# Side-chain swaps in a nanobody modelled against a halobacterial DUF7344 protein

The target was a DUF7344 domain-containing protein from Halobacteria.

Target sequence: MIMLDEQLDILSDARRRDLLLALSNETPRTVRTNTAAIQRTEERRDATRMYHIHLPKLEDCGYICWNKETERVTKGPKFAEIQPLLELVTEYEEEYLDSVSPCDSL

Starting nanobody (the binder), numbered sequentially along the chain: QVQLQESGGGLVQAGGSLRLSCAASGNLSDIGRVGWYRQAPGKEREFVAGIRFTKQRYADSVKGRFTISRDNAKNTVYLQMNSLKPEDTAVYYCAADLMYTYSRYWGQGTQVTVSS

Predicted complex (target, then binder):
Amino acid sequence: MIMLDEQLDILSDARRRDLLLALSNETPRTVRTNTAAIQRTEERRDATRMYHIHLPKLEDCGYICWNKETERVTKGPKFAEIQPLLELVTEYEEEYLDSVSPCDSL
Amino acid sequence: QVQLQESGGGLVQAGGSLRLSCAASGNLSDIGRVGWYRQAPGKEREFVAGIRFTKQRYADSVKGRFTISRDNAKNTVYLQMNSLKPEDTAVYYCAADLMYTYSRYWGQGTQVTVSS
Repeated sequence: MIMLDEQLDILSDARRRDLLLALSNETPRTVRTNTAAIQRTEERRDATRMYHIHLPKLEDCGYICWNKETERVTKGPKFAEIQPLLELVTEYEEEYLDSVSPCDSL
Repeated sequence: QVQLQESGGGLVQAGGSLRLSCAASGNLSDIGRVGWYRQAPGKEREFVAGIRFTKQRYADSVKGRFTISRDNAKNTVYLQMNSLKPEDTAVYYCAADLMYTYSRYWGQGTQVTVSS
């Protein structure tokens, strides 16, 4: 897989973009994956996906280091490689977040 | 469920200042982005200012006059509005986008009226 294809795949999910952007601003970061204290079903589902899908995927590619026991995430050895594309994608995303969806304005 | 409460609106003369607050409460997860929006009578709701971590964005119409800031300890975002104009008259809403869920929550709004 060429590096650009891998990076675009990683950045195709909002949850992965959010975590990588957060790490650009603050590290180490606690990512809560223990669902025992989470009440909302949507929040529990997101925590489960973080634990089983997103964190393993990011760690396998070398973009993060993940300590499951402490729930701490830090920048991985390849983090600097994805940072330029992350910045471009999230800058474009900001224009989308500025907008008001027709469903949101009810 | 996240609940947002705006405060600090009111009546002010042109050239004056107001500071709006958006306080978050409820079942919180990490809030990733907070935005301020406004809606004047007969107009669509429009973007005013946003903050994501330390990065701030502003609509062109308010650049240099408005400043957005965040106090993470209080789960509160502020909009400092200086050099107010009658055209700034609107109901101001805050919106929070949660990290990881892509859910957006809106406050109930606070009226800002700028008299000439």

All structures and binding outcomes described here were computed, and none was measured.

## 1. Binder positions 33 and 52

The first variant changed arginine 33 to tyrosine and arginine 52 to serine. Arg33 had formed salt bridges with target Glu94 and Asp98, and Arg52 with target Asp18, Glu93 and Glu94. Predicted binding was much weaker. No reliable pose emerged, plausibly because two positive charges had been withdrawn from an acidic surface.

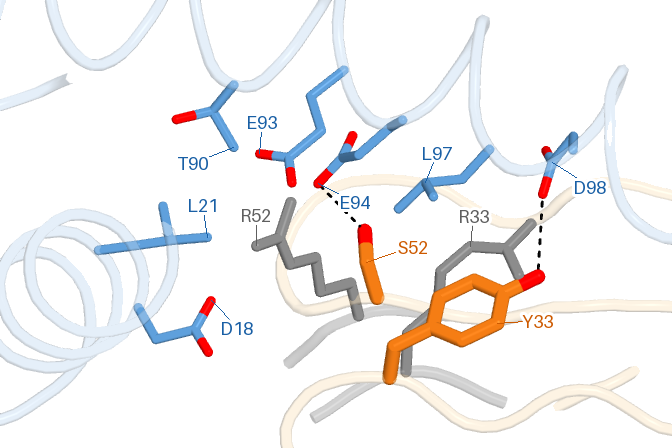
Arginine 33 to tyrosine and arginine 52 to serine near target Asp18, Glu93, Glu94 and Asp98, with old side chains gray, new ones orange and target residues blue. The close-ups each come from a single predicted structure, whose polar contacts are dashed; the text follows the consensus of the predictions, so the two can differ.

## 2. Binder positions 52 and 53

Arginine 52 to methionine was paired with phenylalanine 53 to tyrosine. Arg52 had bridged its acidic partners, while Phe53 lay against target Leu21, Ala22 and Asn25. The calculation disfavored this variant. Tyr53 kept those contacts, but Met52 only grazed target Asp18 and the pose shifted, suggesting that the lost charge mattered in this parent sequence.

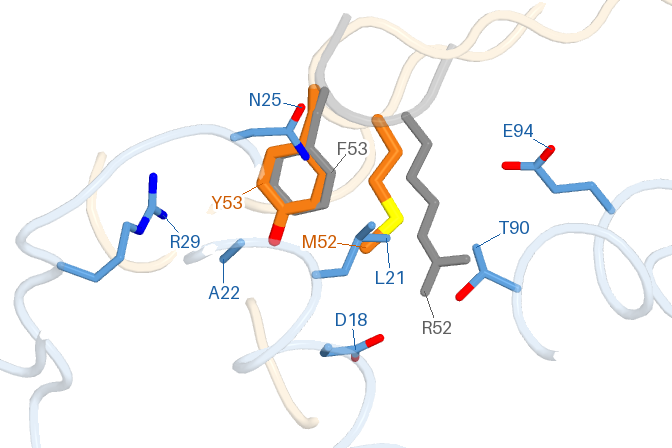
Arginine 52 to methionine and phenylalanine 53 to tyrosine, with target Asp18, Leu21, Ala22 and Asn25.

## 3. Binder positions 103 and 104

The swaps were serine 103 to proline and arginine 104 to alanine. Ser103 had brushed target Arg40 and Glu42, and Arg104 had hydrogen-bonded to the target backbone at Leu97 and Ser99. The pair was strongly disfavored by the calculation, which could not place the binder with confidence. Lost hydrogen bonds or a proline-constrained CDR3 loop could have been responsible.

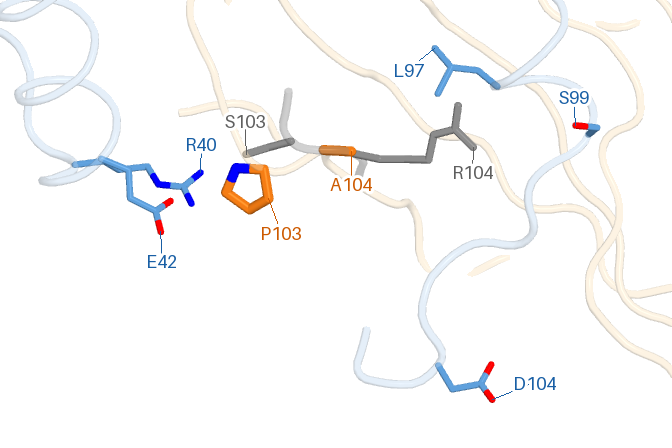
Serine 103 to proline and arginine 104 to alanine, with target Arg40, Glu42, Leu97 and Ser99.

## 4. Binder positions 101 and 105

This variant combined threonine 101 to valine with tyrosine 105 to phenylalanine. Thr101 had rested on target Asp46, and Tyr105 had hydrogen-bonded to target Arg40. Predicted binding was essentially unchanged, and the parent sequence was retained. Val101 still met Asp46, whereas Phe105 had no lasting partner, so neither hydroxyl appeared essential.

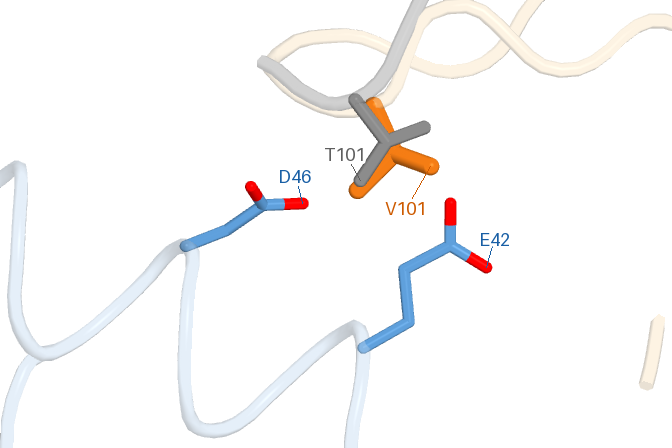
Threonine 101 to valine, with target Glu42 and Asp46.

## 5. Binder positions 52 and 53

Arginine 52 to tyrosine accompanied phenylalanine 53 to threonine. The old residues had engaged the target's acidic cluster and its Leu21 patch, respectively. Predicted binding weakened. In a shifted pose, Tyr52 hydrogen-bonded to target Asp18 and Thr53 reached only Leu21, probably a poor exchange for the salt bridges and the broad ring.

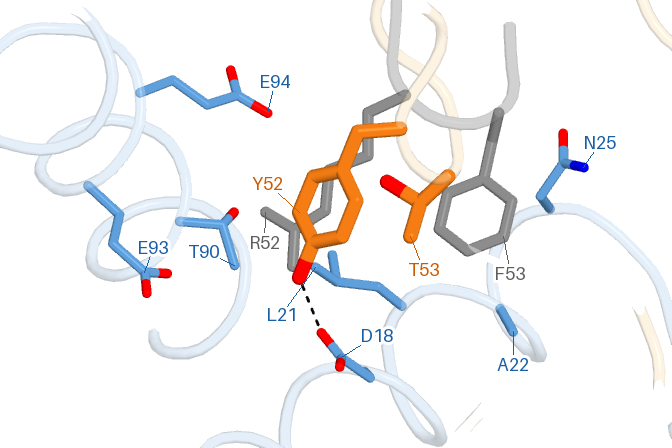
Arginine 52 to tyrosine and phenylalanine 53 to threonine, with target Asp18, Leu21, Ala22 and Asn25.

## 6. Binder positions 57 and 99

Here the swaps were arginine 57 to leucine and methionine 99 to aspartate. Arg57 had paired with target Glu91 and Asp98, while Met99 touched target Asp18 and Arg29. Predicted binding fell sharply, and no dependable complex was obtained. Both swaps made the binder less positive, which likely suited this acidic face poorly.

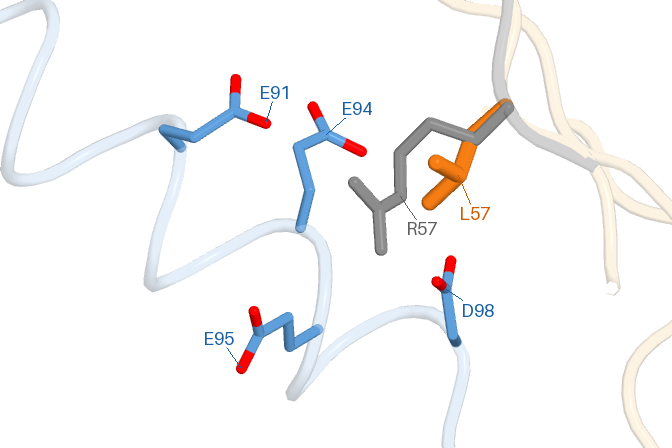
Arginine 57 to leucine, laid onto the earlier design's pose, with target Glu91, Glu94, Glu95 and Asp98.

## 7. Binder positions 57 and 100

Arginine 57 to serine was tested with tyrosine 100 to phenylalanine. Arg57 had bridged target Glu91 and Asp98, and Tyr100 had lain against target Asp18, Leu19 and Met50. The result was weaker predicted binding. Ser57 offered only a hydrogen bond to Asp98, and Phe100 left Asp18 while gaining target Val31. The missing salt bridges were a plausible cause, though not an isolated one.

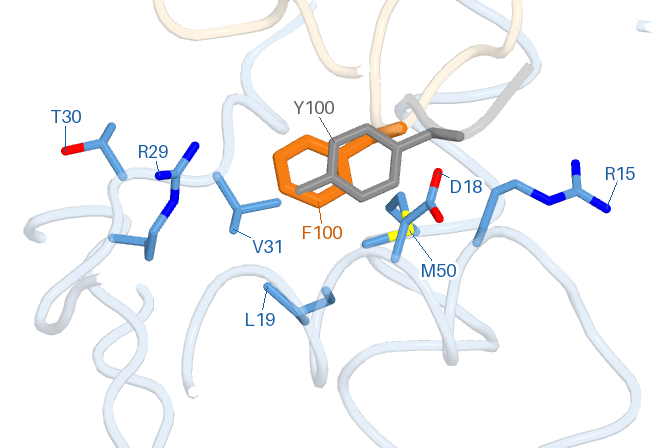
Tyrosine 100 to phenylalanine, with target Asp18, Leu19, Val31 and Met50.

## 8. Binder positions 97 and 100

This variant carried aspartate 97 to serine and tyrosine 100 to methionine. Asp97 had scarcely reached target Leu97, while Tyr100 covered target Asp18, Leu19 and Met50. The calculation heavily disfavored it and yielded no trustworthy pose. A flexible methionine may have been unable to replace the flat ring, although the other swap could have contributed.

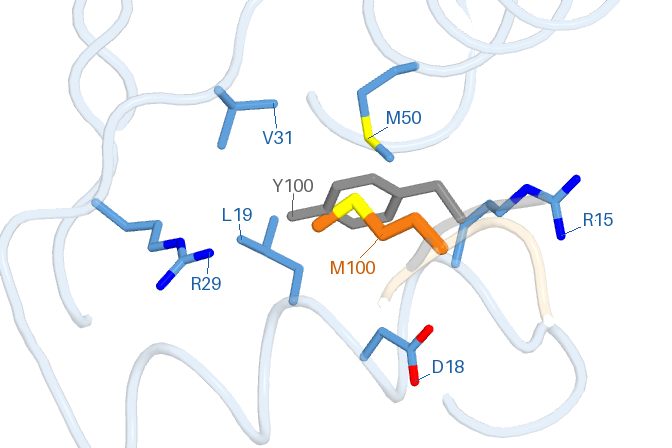
Tyrosine 100 to methionine, with target Arg15, Asp18, Leu19 and Met50.

## 9. Binder positions 52 and 105

Arginine 52 to lysine was combined with tyrosine 105 to threonine. Arg52 had bridged target Asp18, Glu93 and Glu94, and Tyr105 had contacted target Arg40. Binding was predicted to be weaker. Of those partners only Asp18 remained, paired with Lys52, and binder Tyr100 lost its hold on target Asp18 and Leu19. Lysine's compact amine probably could not span the cluster as arginine's guanidinium had.

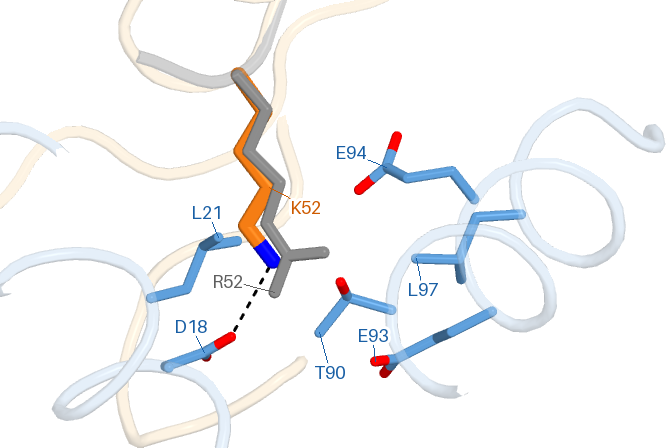
Arginine 52 to lysine, with target Asp18, Leu21, Glu93 and Glu94.

## 10. Binder positions 97 and 102

The swaps were aspartate 97 to isoleucine and tyrosine 102 to arginine, both in CDR3. Asp97 had only skimmed target Leu97, and Tyr102 had rested on target Ala14. Predicted binding was stronger, and this variant became the parent sequence. Ile97 packed against Leu97, while Arg102 kept Ala14 and formed salt bridges with target Asp18 and Glu93, despite the like charge of target Arg17 nearby. Better nonpolar packing and better charge matching may both have helped.

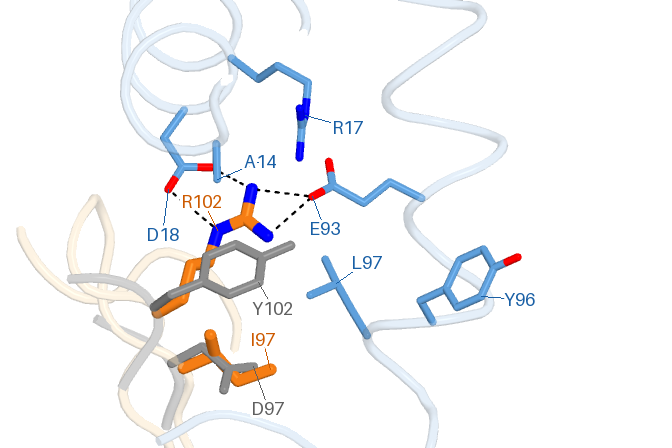
Aspartate 97 to isoleucine and tyrosine 102 to arginine, with target Ala14, Arg17, Asp18, Glu93 and Leu97.

## 11. Binder positions 97 and 104

Isoleucine 97 to tyrosine was paired with arginine 104 to asparagine. Ile97 had touched target Leu97, and Arg104 had bonded to the target backbone at Leu97 and Ser99 and paired with target Asp104. This variant was disfavored by the calculation. Tyr97 still met Leu97, but Asn104 held no stable contact, presumably because it lacked arginine's reach and charge.

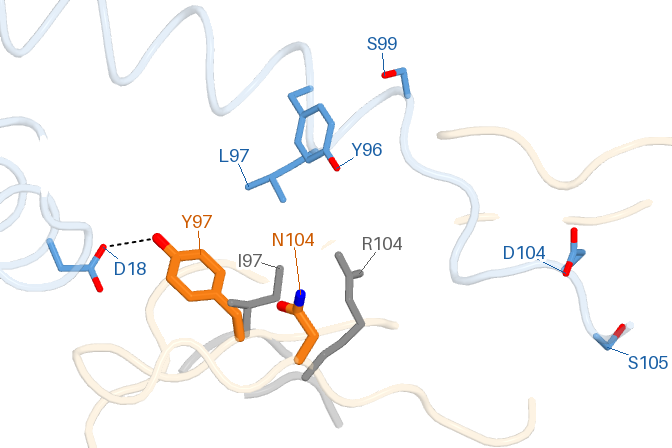
Isoleucine 97 to tyrosine and arginine 104 to asparagine, with target Leu97, Ser99 and Asp104.

## 12. Binder positions 33 and 102

This variant introduced arginine 33 to histidine and arginine 102 to aspartate. Arg33 had bridged target Glu94 and Asp98, and Arg102 target Asp18 and Glu93. Predicted binding was far weaker. His33 kept only its packing on target Leu97, and Asp102 paired with target Arg15, which apparently did not compensate for the lost salt bridges.

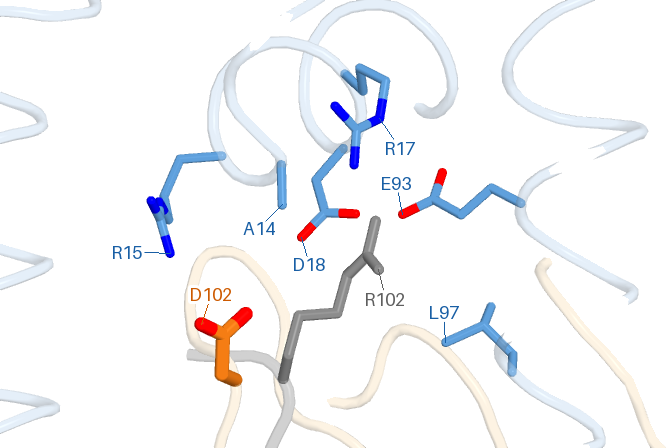
Arginine 102 to aspartate, with target Arg15, Arg17, Asp18 and Glu93.

## 13. Binder positions 100 and 102

Tyrosine 100 to phenylalanine was joined by arginine 102 to histidine. Tyr100 had contacted target Arg15, Asp18 and Leu19, while Arg102 bridged target Asp18 and Glu93. Predicted binding declined. Phe100 preserved the tyrosine's contacts and added target Met50, whereas His102 hydrogen-bonded to Asp18 without any salt bridge. The lost charge was therefore the likelier cause.

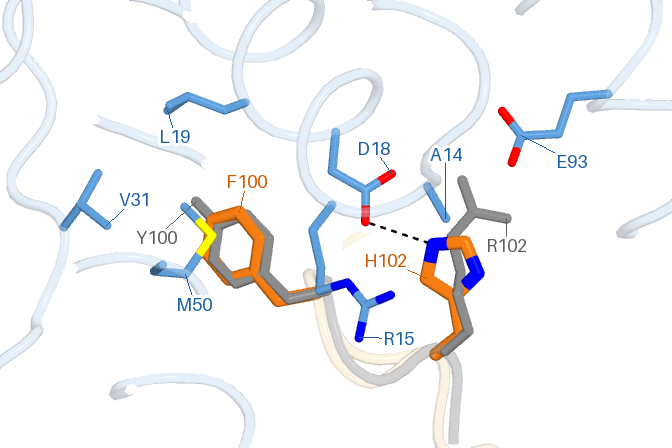
Tyrosine 100 to phenylalanine and arginine 102 to histidine, with target Arg15, Asp18, Leu19, Met50 and Glu93.

## 14. Binder positions 57 and 104

The swaps were arginine 57 to alanine and arginine 104 to tyrosine. Arg57 had paired with target Glu91 and Asp98, and Arg104 had held target Leu97, Ser99 and Asp104. The calculation strongly disfavored the combination. Ala57 hardly reached Asp98, Tyr104 lay against target Pro102, and binder Tyr37 lost its hydrogen bonds to the target backbone. The grip on the target's C-terminal stretch seemed to have loosened.

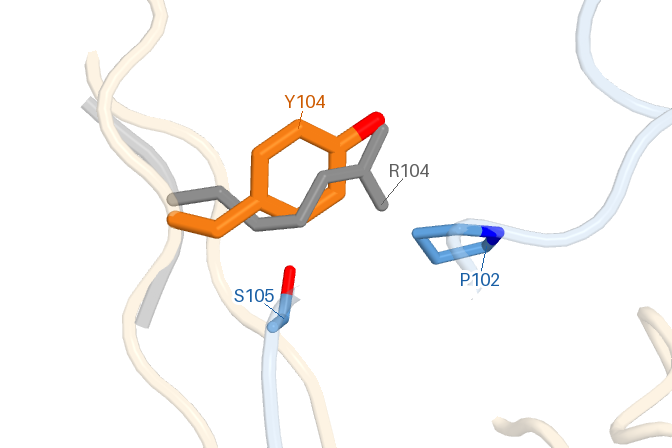
Arginine 104 to tyrosine, with the old binder laid onto the new pose, beside target Pro102 and Ser105.

## 15. Binder positions 53 and 102

Phenylalanine 53 to leucine came with arginine 102 to glutamate. Phe53 had covered target Leu21, Ala22 and Asn25, and Arg102 had bridged target Asp18 and Glu93. Much weaker binding was predicted. Leu53 touched only Leu21, and Glu102 placed a negative charge beside Asp18. Repulsion probably compounded the reduced packing.

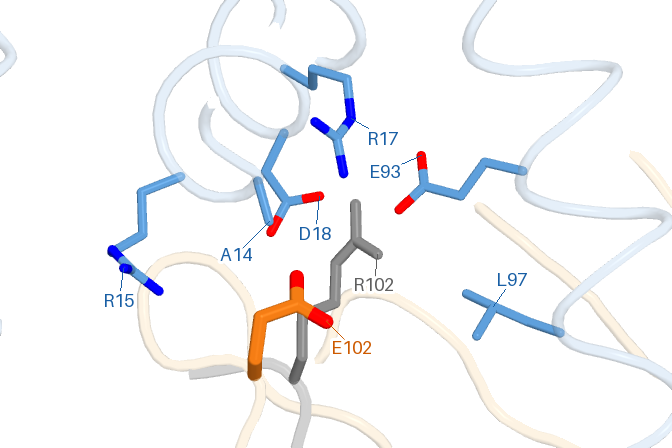
Arginine 102 to glutamate, with target Ala14, Arg17, Asp18 and Glu93.

## 16. Binder positions 55 and 103

Lysine 55 to arginine was combined with serine 103 to arginine. Lys55 had paired with target Glu91, and Ser103 had grazed target Glu42. The calculation favored this variant, which became the parent sequence. Arg55 bridged target Glu87 and Glu94, hydrogen-bonded to Thr90 and packed against Leu21, while Arg103 merely sat near the like-charged target Arg40. The contacts pointed to Arg55's guanidinium as the main contributor, but neither swap was tested alone.

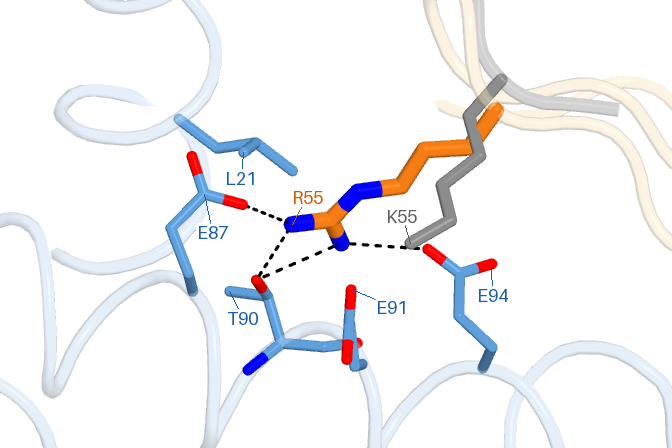
Lysine 55 to arginine, with target Leu21, Glu87, Thr90, Glu91 and Glu94.

## 17. Binder positions 53 and 54

This variant carried phenylalanine 53 to tyrosine and threonine 54 to glutamate. Phe53 had lain on target Leu21, Ala22 and Asn25, with Thr54 just brushing Asn25. Predicted binding held about level, so the parent sequence stayed. Both new residues reproduced the old contacts, suggesting that the ring sufficed at position 53 and that position 54 was peripheral.

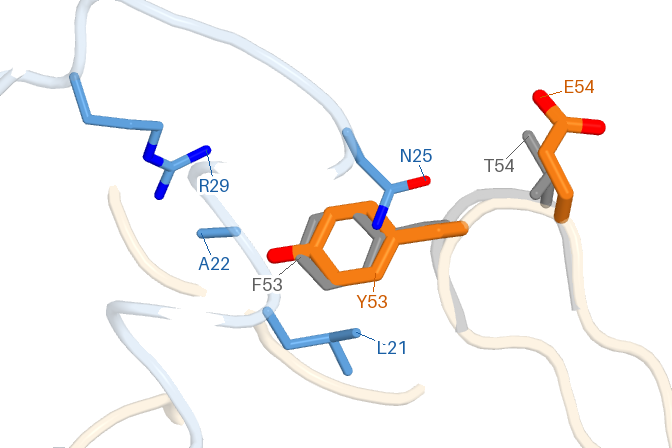
Phenylalanine 53 to tyrosine and threonine 54 to glutamate, with target Leu21, Ala22 and Asn25.

## 18. Binder positions 52 and 53

Arginine 52 to alanine was paired with phenylalanine 53 to tyrosine. Arg52 had bridged target Asp18, Glu93 and Glu94, and Phe53 had covered target Leu21, Ala22 and Asn25. The calculation showed no clear preference, and the parent sequence was kept. Tyr53 retained the ring's contacts, while Ala52 made no persistent ones. Binder Arg55 and Arg102, absent when position 52 was changed earlier, may have covered the same acidic residues and made Arg52 dispensable.

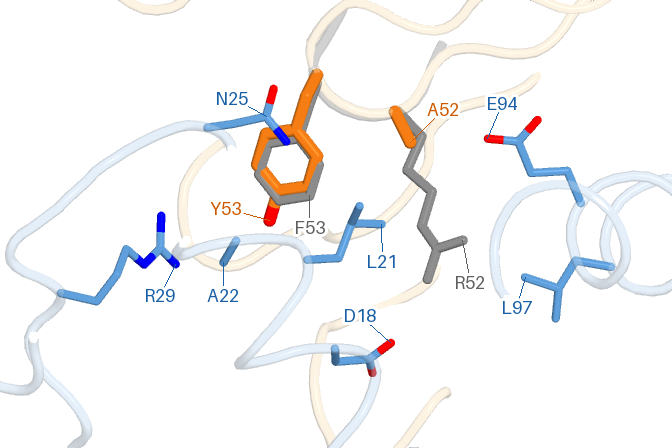
Arginine 52 to alanine and phenylalanine 53 to tyrosine, with target Asp18, Leu21, Asn25 and Glu94.

## The best design and the target's preferences

Variant 16 was the best design, with a confidently modelled interface and far stronger predicted binding than the starting nanobody. It carried lysine 55 to arginine, aspartate 97 to isoleucine, tyrosine 102 to arginine and serine 103 to arginine.

Final sequence: QVQLQESGGGLVQAGGSLRLSCAASGNLSDIGRVGWYRQAPGKEREFVAGIRFTRQRYADSVKGRFTISRDNAKNTVYLQMNSLKPEDTAVYYCAAILMYTRRRYWGQGTQVTVSS

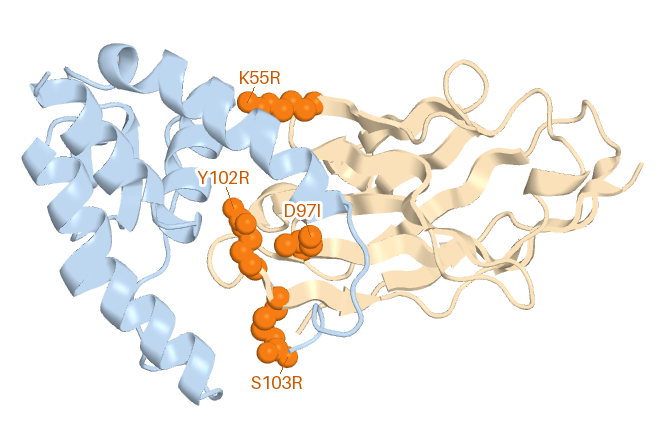
The whole final complex, with the target pale blue, the binder pale orange and side chains that differ from the start as orange spheres.

The predictions favored a binder that presented arginines to the target's acidic helices. Binder Arg102 served target Asp18 and Glu93, Arg55 served Glu87 and Glu94, and Arg33 and Arg57 served Asp98. Binder Arg104 held the target's C-terminal stretch. Arg52 appeared important until other arginines shared its partners.

Around these charges, the calculation favored aromatic rings at binder position 53, against target Leu21 and Ala22, and at position 100, against target Leu19 and Met50. Isoleucine at position 97 appeared to suit target Leu97. Binder positions 54, 101 and 105 tolerated some change.

Because every swap came in a pair, these assignments remain inferences. On that basis, the predictions argued against removing the arginines at binder positions 33, 57, 102 and 104, losing the rings at 53 and 100, or placing acidic side chains at 99 or 102, near target Asp18.